Minibinder substitutions against an SgcJ/EcaC family oxidoreductase

The target is an SgcJ/EcaC family oxidoreductase from Actinomycetes, and the sequence used may be a single domain of it. The site spans several β-strands, their connecting loops and a neighbouring helix. The binder, a 63-residue miniprotein, meets it with one helix, its own strands and both terminal loops. All structures and binding effects here are computed, not measured.

Target sequence: MVGLARSEAMTSCRSYAAQFAEDASYVIFMGDAMFGRAAIAQTHHEVFTRWQKGTRMAVKPVNVRMPNEFTVVVTTVGGIGTGDRIKFDKFQTFTLHRREGRWECVAFQNTEMSRRSKRAYRS

Starting binder sequence: MFYLDEDFKALLASLLSVFEGDDYYYEVEVDKDKKTLTIIRKPYDPDKPENDEEYTLPFTVEQ

Backbone model:
Amino acid sequence: MVGLARSEAMTSCRSYAAQFAEDASYVIFMGDAMFGRAAIAQTHHEVFTRWQKGTRMAVKPVNVRMPNEFTVVVTTVGGIGTGDRIKFDKFQTFTLHRREGRWECVAFQNTEMSRRSKRAYRS
Amino acid sequence: MFYLDEDFKALLASLLSVFEGDDYYYEVEVDKDKKTLTIIRKPYDPDKPENDEEYTLPFTVEQ
């Protein structure tokens, strides 16, 4: 099963990146930016393989905007942890765009909350 | 609102579900009359408690 788990992880990373536009931007909370599906897939793979078994990320959607009919911006609060002990200390922004009849994520950003926001969203 | 179709709902659900790992996934519903988006967290394992967390968010349409 170990070989299957690694193969499935690589497939999952490519499936994840396929949800992004070919020219999408992807900013992780540590301050690095990636551009394009290949970079997004590689970054997702590297982050995922470094996380301890049982670590997961969780998000709660808190805002949705439609600047126009072809654009949706979703803001979430989220973070990482194990089991039910998730620390919701980051904001995520997903920018979704309809292009040529299909919806894609064109931008993602994960940002550490200010101290005030951490208090406001503590659950 | 016209373009918030099944493709949109599948994309958003899939993006959010990645963050829940293997335990949970999201489904997305759109109410075009109320201009709301409902995001529902569900467990993959039918023996785990059904997650009653629903997030209904209104749209702010600027155009």

Each design is made from the baseline, the best binder so far, and compared with it. A substitution carries forward only if its design becomes the baseline.

Design 1. Isoleucine in place of Tyr26, on the binder's first strand, leaves predicted affinity about the same. The tyrosine hydrogen-bonds to the backbone of target Val59, whereas isoleucine has no hydroxyl and keeps no steady contact. Binder Leu16 and Glu20 pick up contacts with Val59, which may compensate.

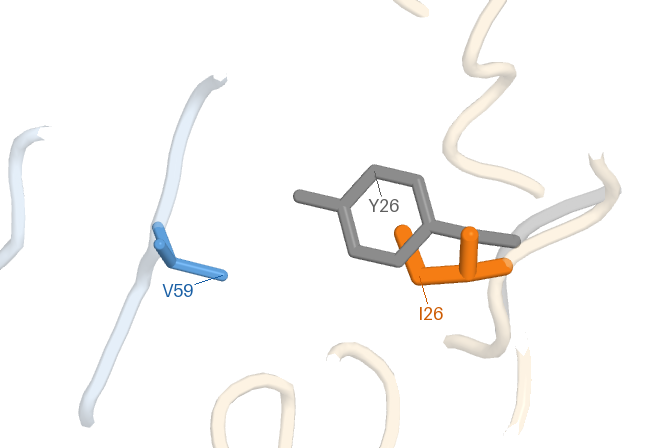
Isoleucine in place of Tyr26 beside target Val59, with the old side chain gray, the new one orange and target residues blue. In every panel, a dashed line is a polar contact in that particular model; a bond that most other predictions lack is treated as absent in the text.

Design 2. With tyrosine in place of Glu62, in the binder's C-terminal tail, there is no clear predicted change. The salt bridge to target Arg65 goes, but the backbone hydrogen bond to Met66 and the contact with Pro67 remain. In this baseline the charge appears dispensable.

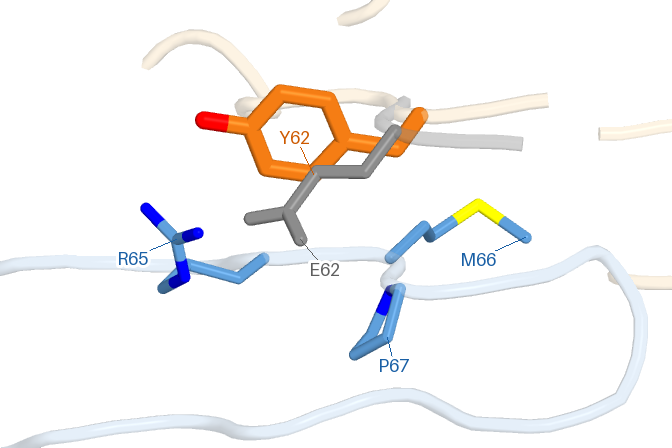
Tyrosine in place of Glu62, with target Arg65, Met66 and Pro67.

Design 3. Glutamine in place of Pro58, on the binder's third strand, is predicted to be roughly neutral. Both residues only graze target Val64, so the position has little direct part in the interface.

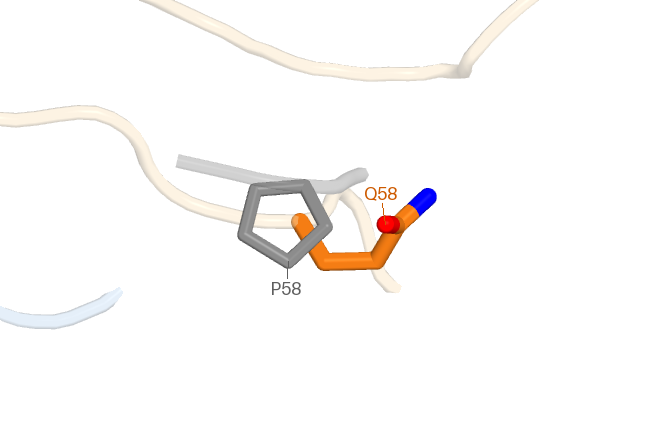
Glutamine in place of Pro58, with no target residue near enough to draw.

Design 4. Isoleucine in place of Phe8, in the binder's helix, gives a predicted loss. Both side chains lie against target Val72, Leu96 and Trp103, but binder Leu4 now loses its contact with Trp103. The smaller, branched isoleucine probably fills this hydrophobic patch less well than an aromatic ring, and it is less suited to a helix.

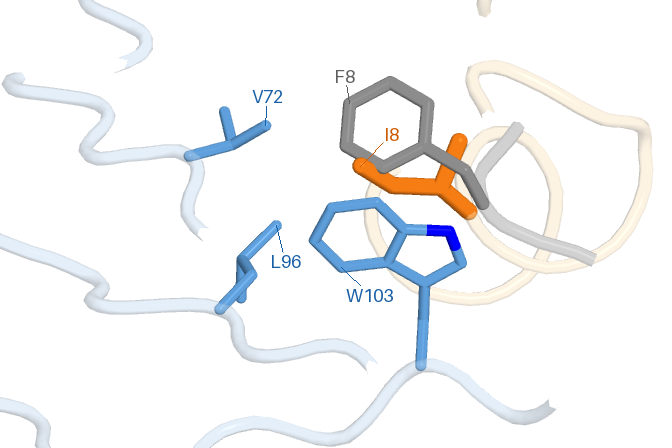
Isoleucine in place of Phe8, with target Val72, Leu96 and Trp103.

Design 5. Glutamate in place of Leu12, one helical turn further on, causes a large predicted loss. The leucine rests on target Val74 and Leu96, and with glutamate the binder can no longer be placed reliably. Burying a carboxylate against two aliphatic side chains would cost it its water and offer no polar partner in return.

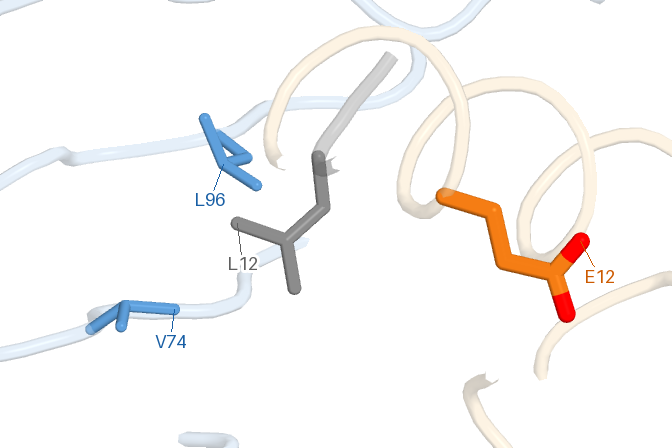
Glutamate in place of Leu12, overlaid on the baseline pose with target Val74 and Leu96.

Design 6. Valine in place of Met1, at the binder's N-terminus, gives a predicted gain. The methionine just brushes target Met66 and Glu69, and valine makes no lasting contact. At the other end of the binder, Glu62 now also lies against Met66, but the contacts do not clearly explain the gain. This design becomes the baseline.

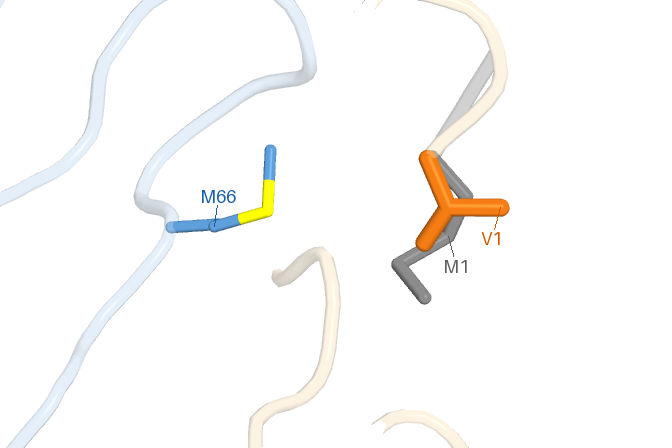
Valine in place of Met1, near target Met66.

Design 7. Predicted affinity is lower with glycine in place of Asp5, just before the binder's helix. In this baseline the aspartate only skims target Arg98 and Trp103, and glycine holds neither. Binder Asp7 forms a salt bridge with Arg98 but gives up its hydrogen bond and packing with Trp103. A flexible glycine may loosen the start of the helix.

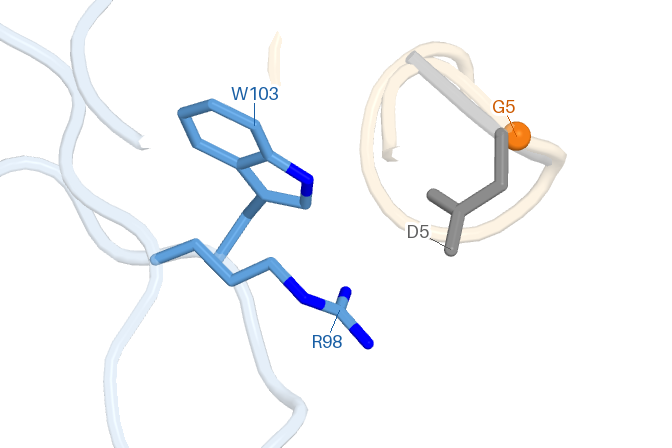
Glycine in place of Asp5, with target Arg98 and Trp103.

Design 8. Glutamine in place of Glu62 brings a predicted loss. The neutral amide keeps the backbone hydrogen bond to target Met66 but cannot form the salt bridge to Arg65. The tail also rearranges: binder Val61 leaves target Asn68 and Glu69, and binder Gln63 loses a backbone hydrogen bond to Pro67. The starting binder lacks these extra contacts, which may be why it tolerates losing the charge in design 2.

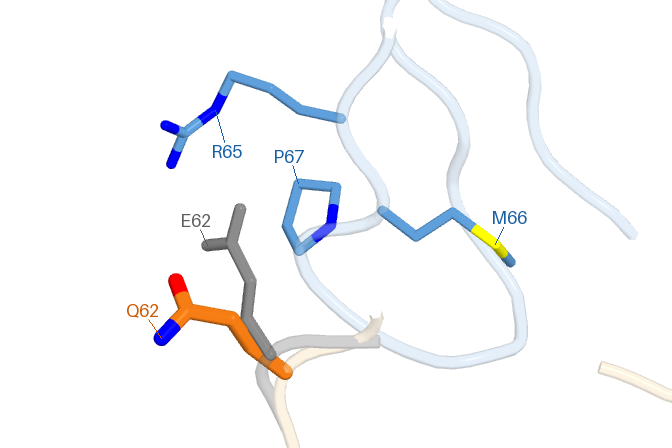
Glutamine in place of Glu62, with target Arg65, Met66 and Pro67.

Design 9. Alanine in place of Glu20, in the binder's helix, together with lysine in place of Thr60, in its tail, raises predicted affinity. The glutamate forms a salt bridge with target Arg56 and touches Ala58, while alanine only grazes Met57. Binder Asp23 now lies against Arg56, and binder Arg41 is no longer close to that like charge, which may relieve a repulsion. Position 60 has only slight contact with target Met66 before and after. Neither substitution is tested alone, so the gain belongs to the pair, and both enter the baseline.

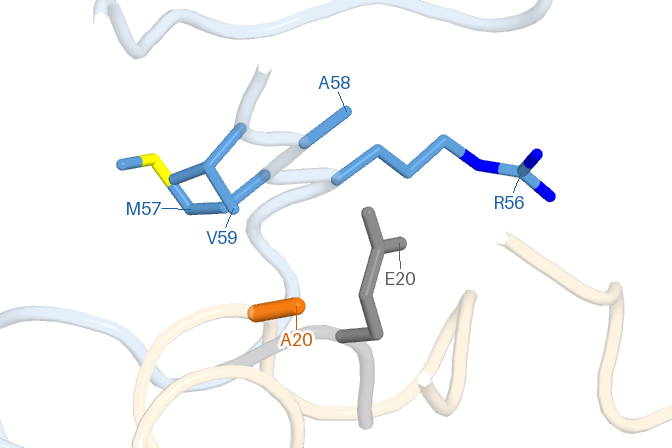
Alanine in place of Glu20, with target Arg56, Met57, Ala58 and Val59.

Design 10. Aspartate in place of Leu12 makes predicted affinity much lower. Where leucine covers target Val74 and Leu96, the variant yields no dependable model of the complex. Like glutamate, aspartate would put a charge on a nonpolar surface.

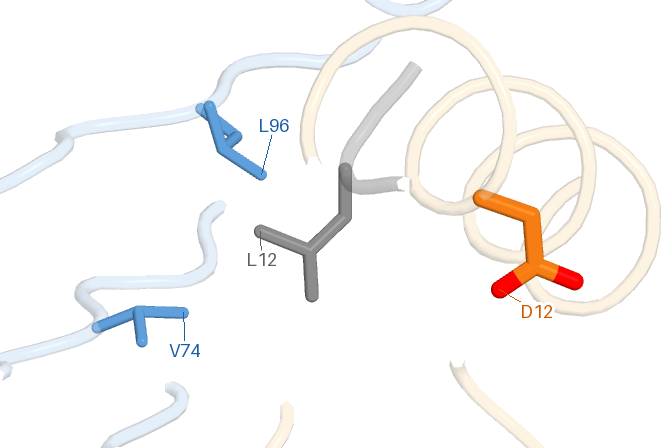
Aspartate in place of Leu12, overlaid on the baseline pose with target Val74 and Leu96.

Design 11. With histidine in place of Leu12, the predicted loss is large. The binding mode again becomes uncertain. Histidine is mostly uncharged at neutral pH, so the three substitutions together suggest that target Val74 and Leu96 disfavor polar side chains, charged or not.

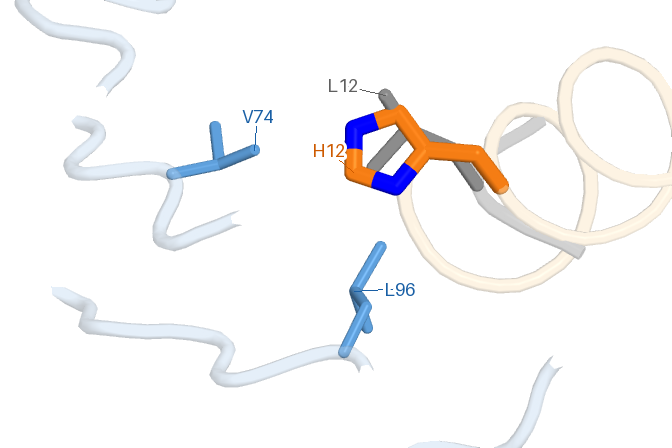
Histidine in place of Leu12, overlaid on the baseline pose with target Val74 and Leu96.

Design 12. Tyrosine in place of Glu50, in a binder loop, makes little difference to predicted affinity. The glutamate hydrogen-bonds to the backbone of target Gly83, and the tyrosine instead lies against Thr82 and Gly83. This looks like an even trade at the edge of the site.

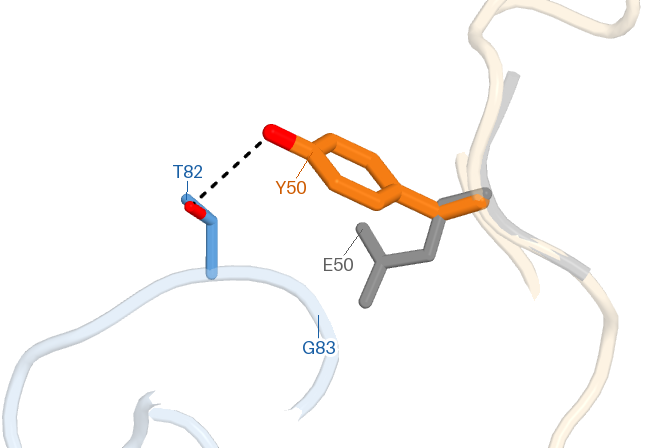
Tyrosine in place of Glu50, with target Thr82 and Gly83.

Design 13. Glutamine in place of Phe19, late in the binder's helix, yields a predicted gain. The phenylalanine contacts target Met57, Val59, Gln92, Phe108 and Asn110. Glutamine keeps Val59 and Phe108, adds Phe94 and drops the rest. A slimmer, flexible side chain may fit this partly polar spot more easily, though no new hydrogen bond appears to account for the gain. Gln19 is carried into the baseline.

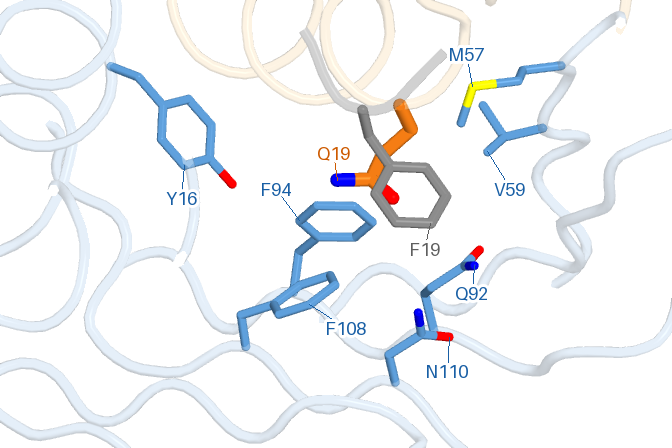
Glutamine in place of Phe19, with target Tyr16, Met57, Val59, Gln92, Phe94, Phe108 and Asn110.

Design 14. Lysine in place of Val61 and methionine in place of Glu62 together produce a large predicted loss. In the baseline, the valine sits against target Met66, Asn68 and Glu69, while the glutamate pairs with Arg65 and the Met66 backbone. Both new residues merely brush Met66 and Pro67. The tail appears to lose its grip, although the two substitutions cannot be separated.

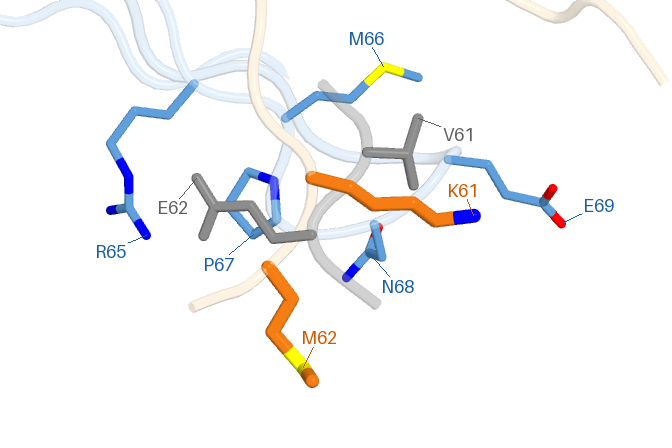
Lysine in place of Val61 and methionine in place of Glu62, with target Arg65, Met66, Pro67, Asn68 and Glu69.

Design 15. Predicted affinity falls sharply with histidine in place of Phe8 and glutamine in place of Glu62. No trustworthy binding mode remains. Glutamine alone gives a more moderate loss on an earlier baseline (design 8), so a polar imidazole facing target Val72, Leu96 and Trp103 plausibly adds to the damage. Histidine is not tested by itself at this position.

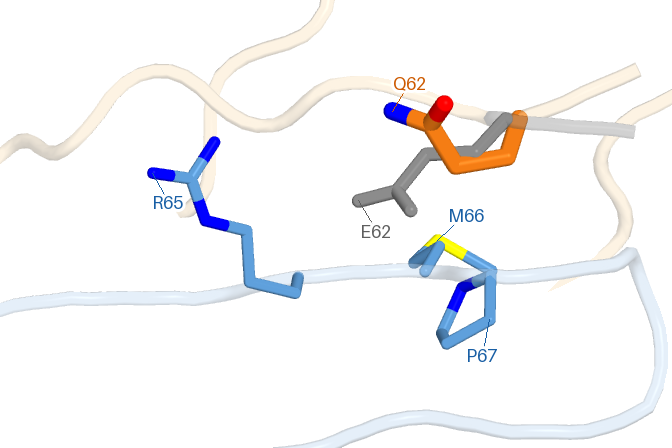
Glutamine in place of Glu62, with target Arg65, Met66 and Pro67.

Design 16. Arginine in place of Tyr24 and methionine in place of Arg41, on the binder's first and second strands, lower predicted affinity. The tyrosine hydrogen-bonds to target Arg56 and rests on Ala58. Arginine keeps only the Ala58 contact and brings a positive charge to where Arg56 had a partner. Position 41 is marginal to the interface either way, and binder Gln19 loses touch with target Phe108. The lost hydrogen bond is a plausible cause, but neither substitution is isolated.

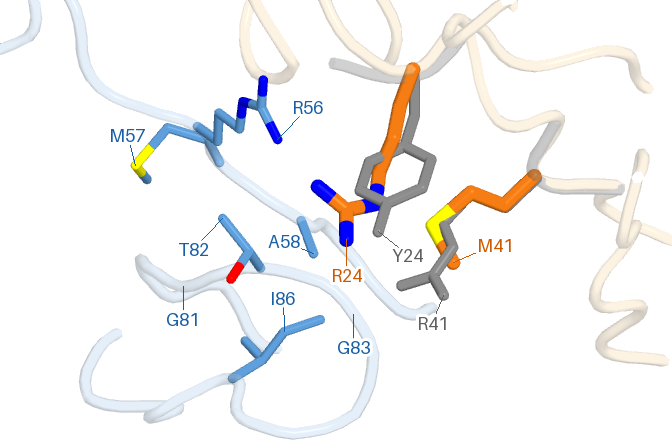
Arginine in place of Tyr24 and methionine in place of Arg41, with target Arg56, Met57, Ala58, Gly81, Thr82, Gly83 and Ile86.

Design 17. Tyrosine in place of Glu62, now on the current baseline, results in a predicted loss. The residue keeps its backbone hydrogen bond to target Met66 but loses the Arg65 salt bridge and its packing on Met66 and Pro67. As in design 8, binder Val61 and Gln63 lose contacts with the target loop. The same substitution is neutral in design 2, which suggests that the glutamate matters once the tail makes these fuller contacts.

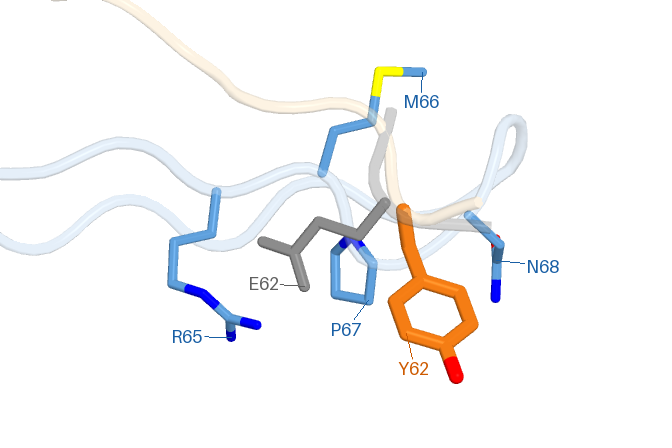
Tyrosine in place of Glu62, with target Arg65, Met66, Pro67 and Asn68.

Design 13 is the best overall, with valine in place of Met1, glutamine in place of Phe19, alanine in place of Glu20 and lysine in place of Thr60. Its predicted affinity is far higher than that of the starting binder, and its interface is modelled with confidence.

Final binder sequence: VFYLDEDFKALLASLLSVQAGDDYYYEVEVDKDKKTLTIIRKPYDPDKPENDEEYTLPFKVEQ

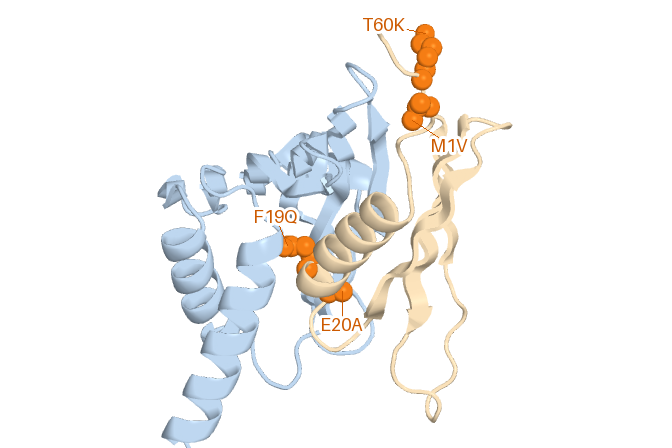
The final complex, with the target pale blue, the binder pale orange and the side chains that differ from the start shown as orange spheres.

The predictions favor a binder whose helix covers the target's hydrophobic strand surface, with phenylalanine at position 8 against Val72, Leu96 and Trp103, and leucine at 12 against Val74 and Leu96. Binder Leu11, Leu15 and Leu16 extend this face, and Leu37, Ile39, Tyr55 and Leu57 cover the target from Lys60 to Val64, though none of these is varied. At position 19, glutamine is preferred to phenylalanine.

At the edges, the models favor keeping Asp5 near target Arg98, Tyr24 beside target Arg56, and Val61 and an acidic Glu62 along target Arg65 to Glu69. Valine at 1 and the pairing of Ala20 with Lys60 are also favored, while positions 26, 50 and 58 tolerate the substitutions tried. The changes to avoid are a polar or charged residue at 12, a smaller or probably a polar one at 8, glycine at 5, and loss of the glutamate at 62 once the tail lies fully against the target loop.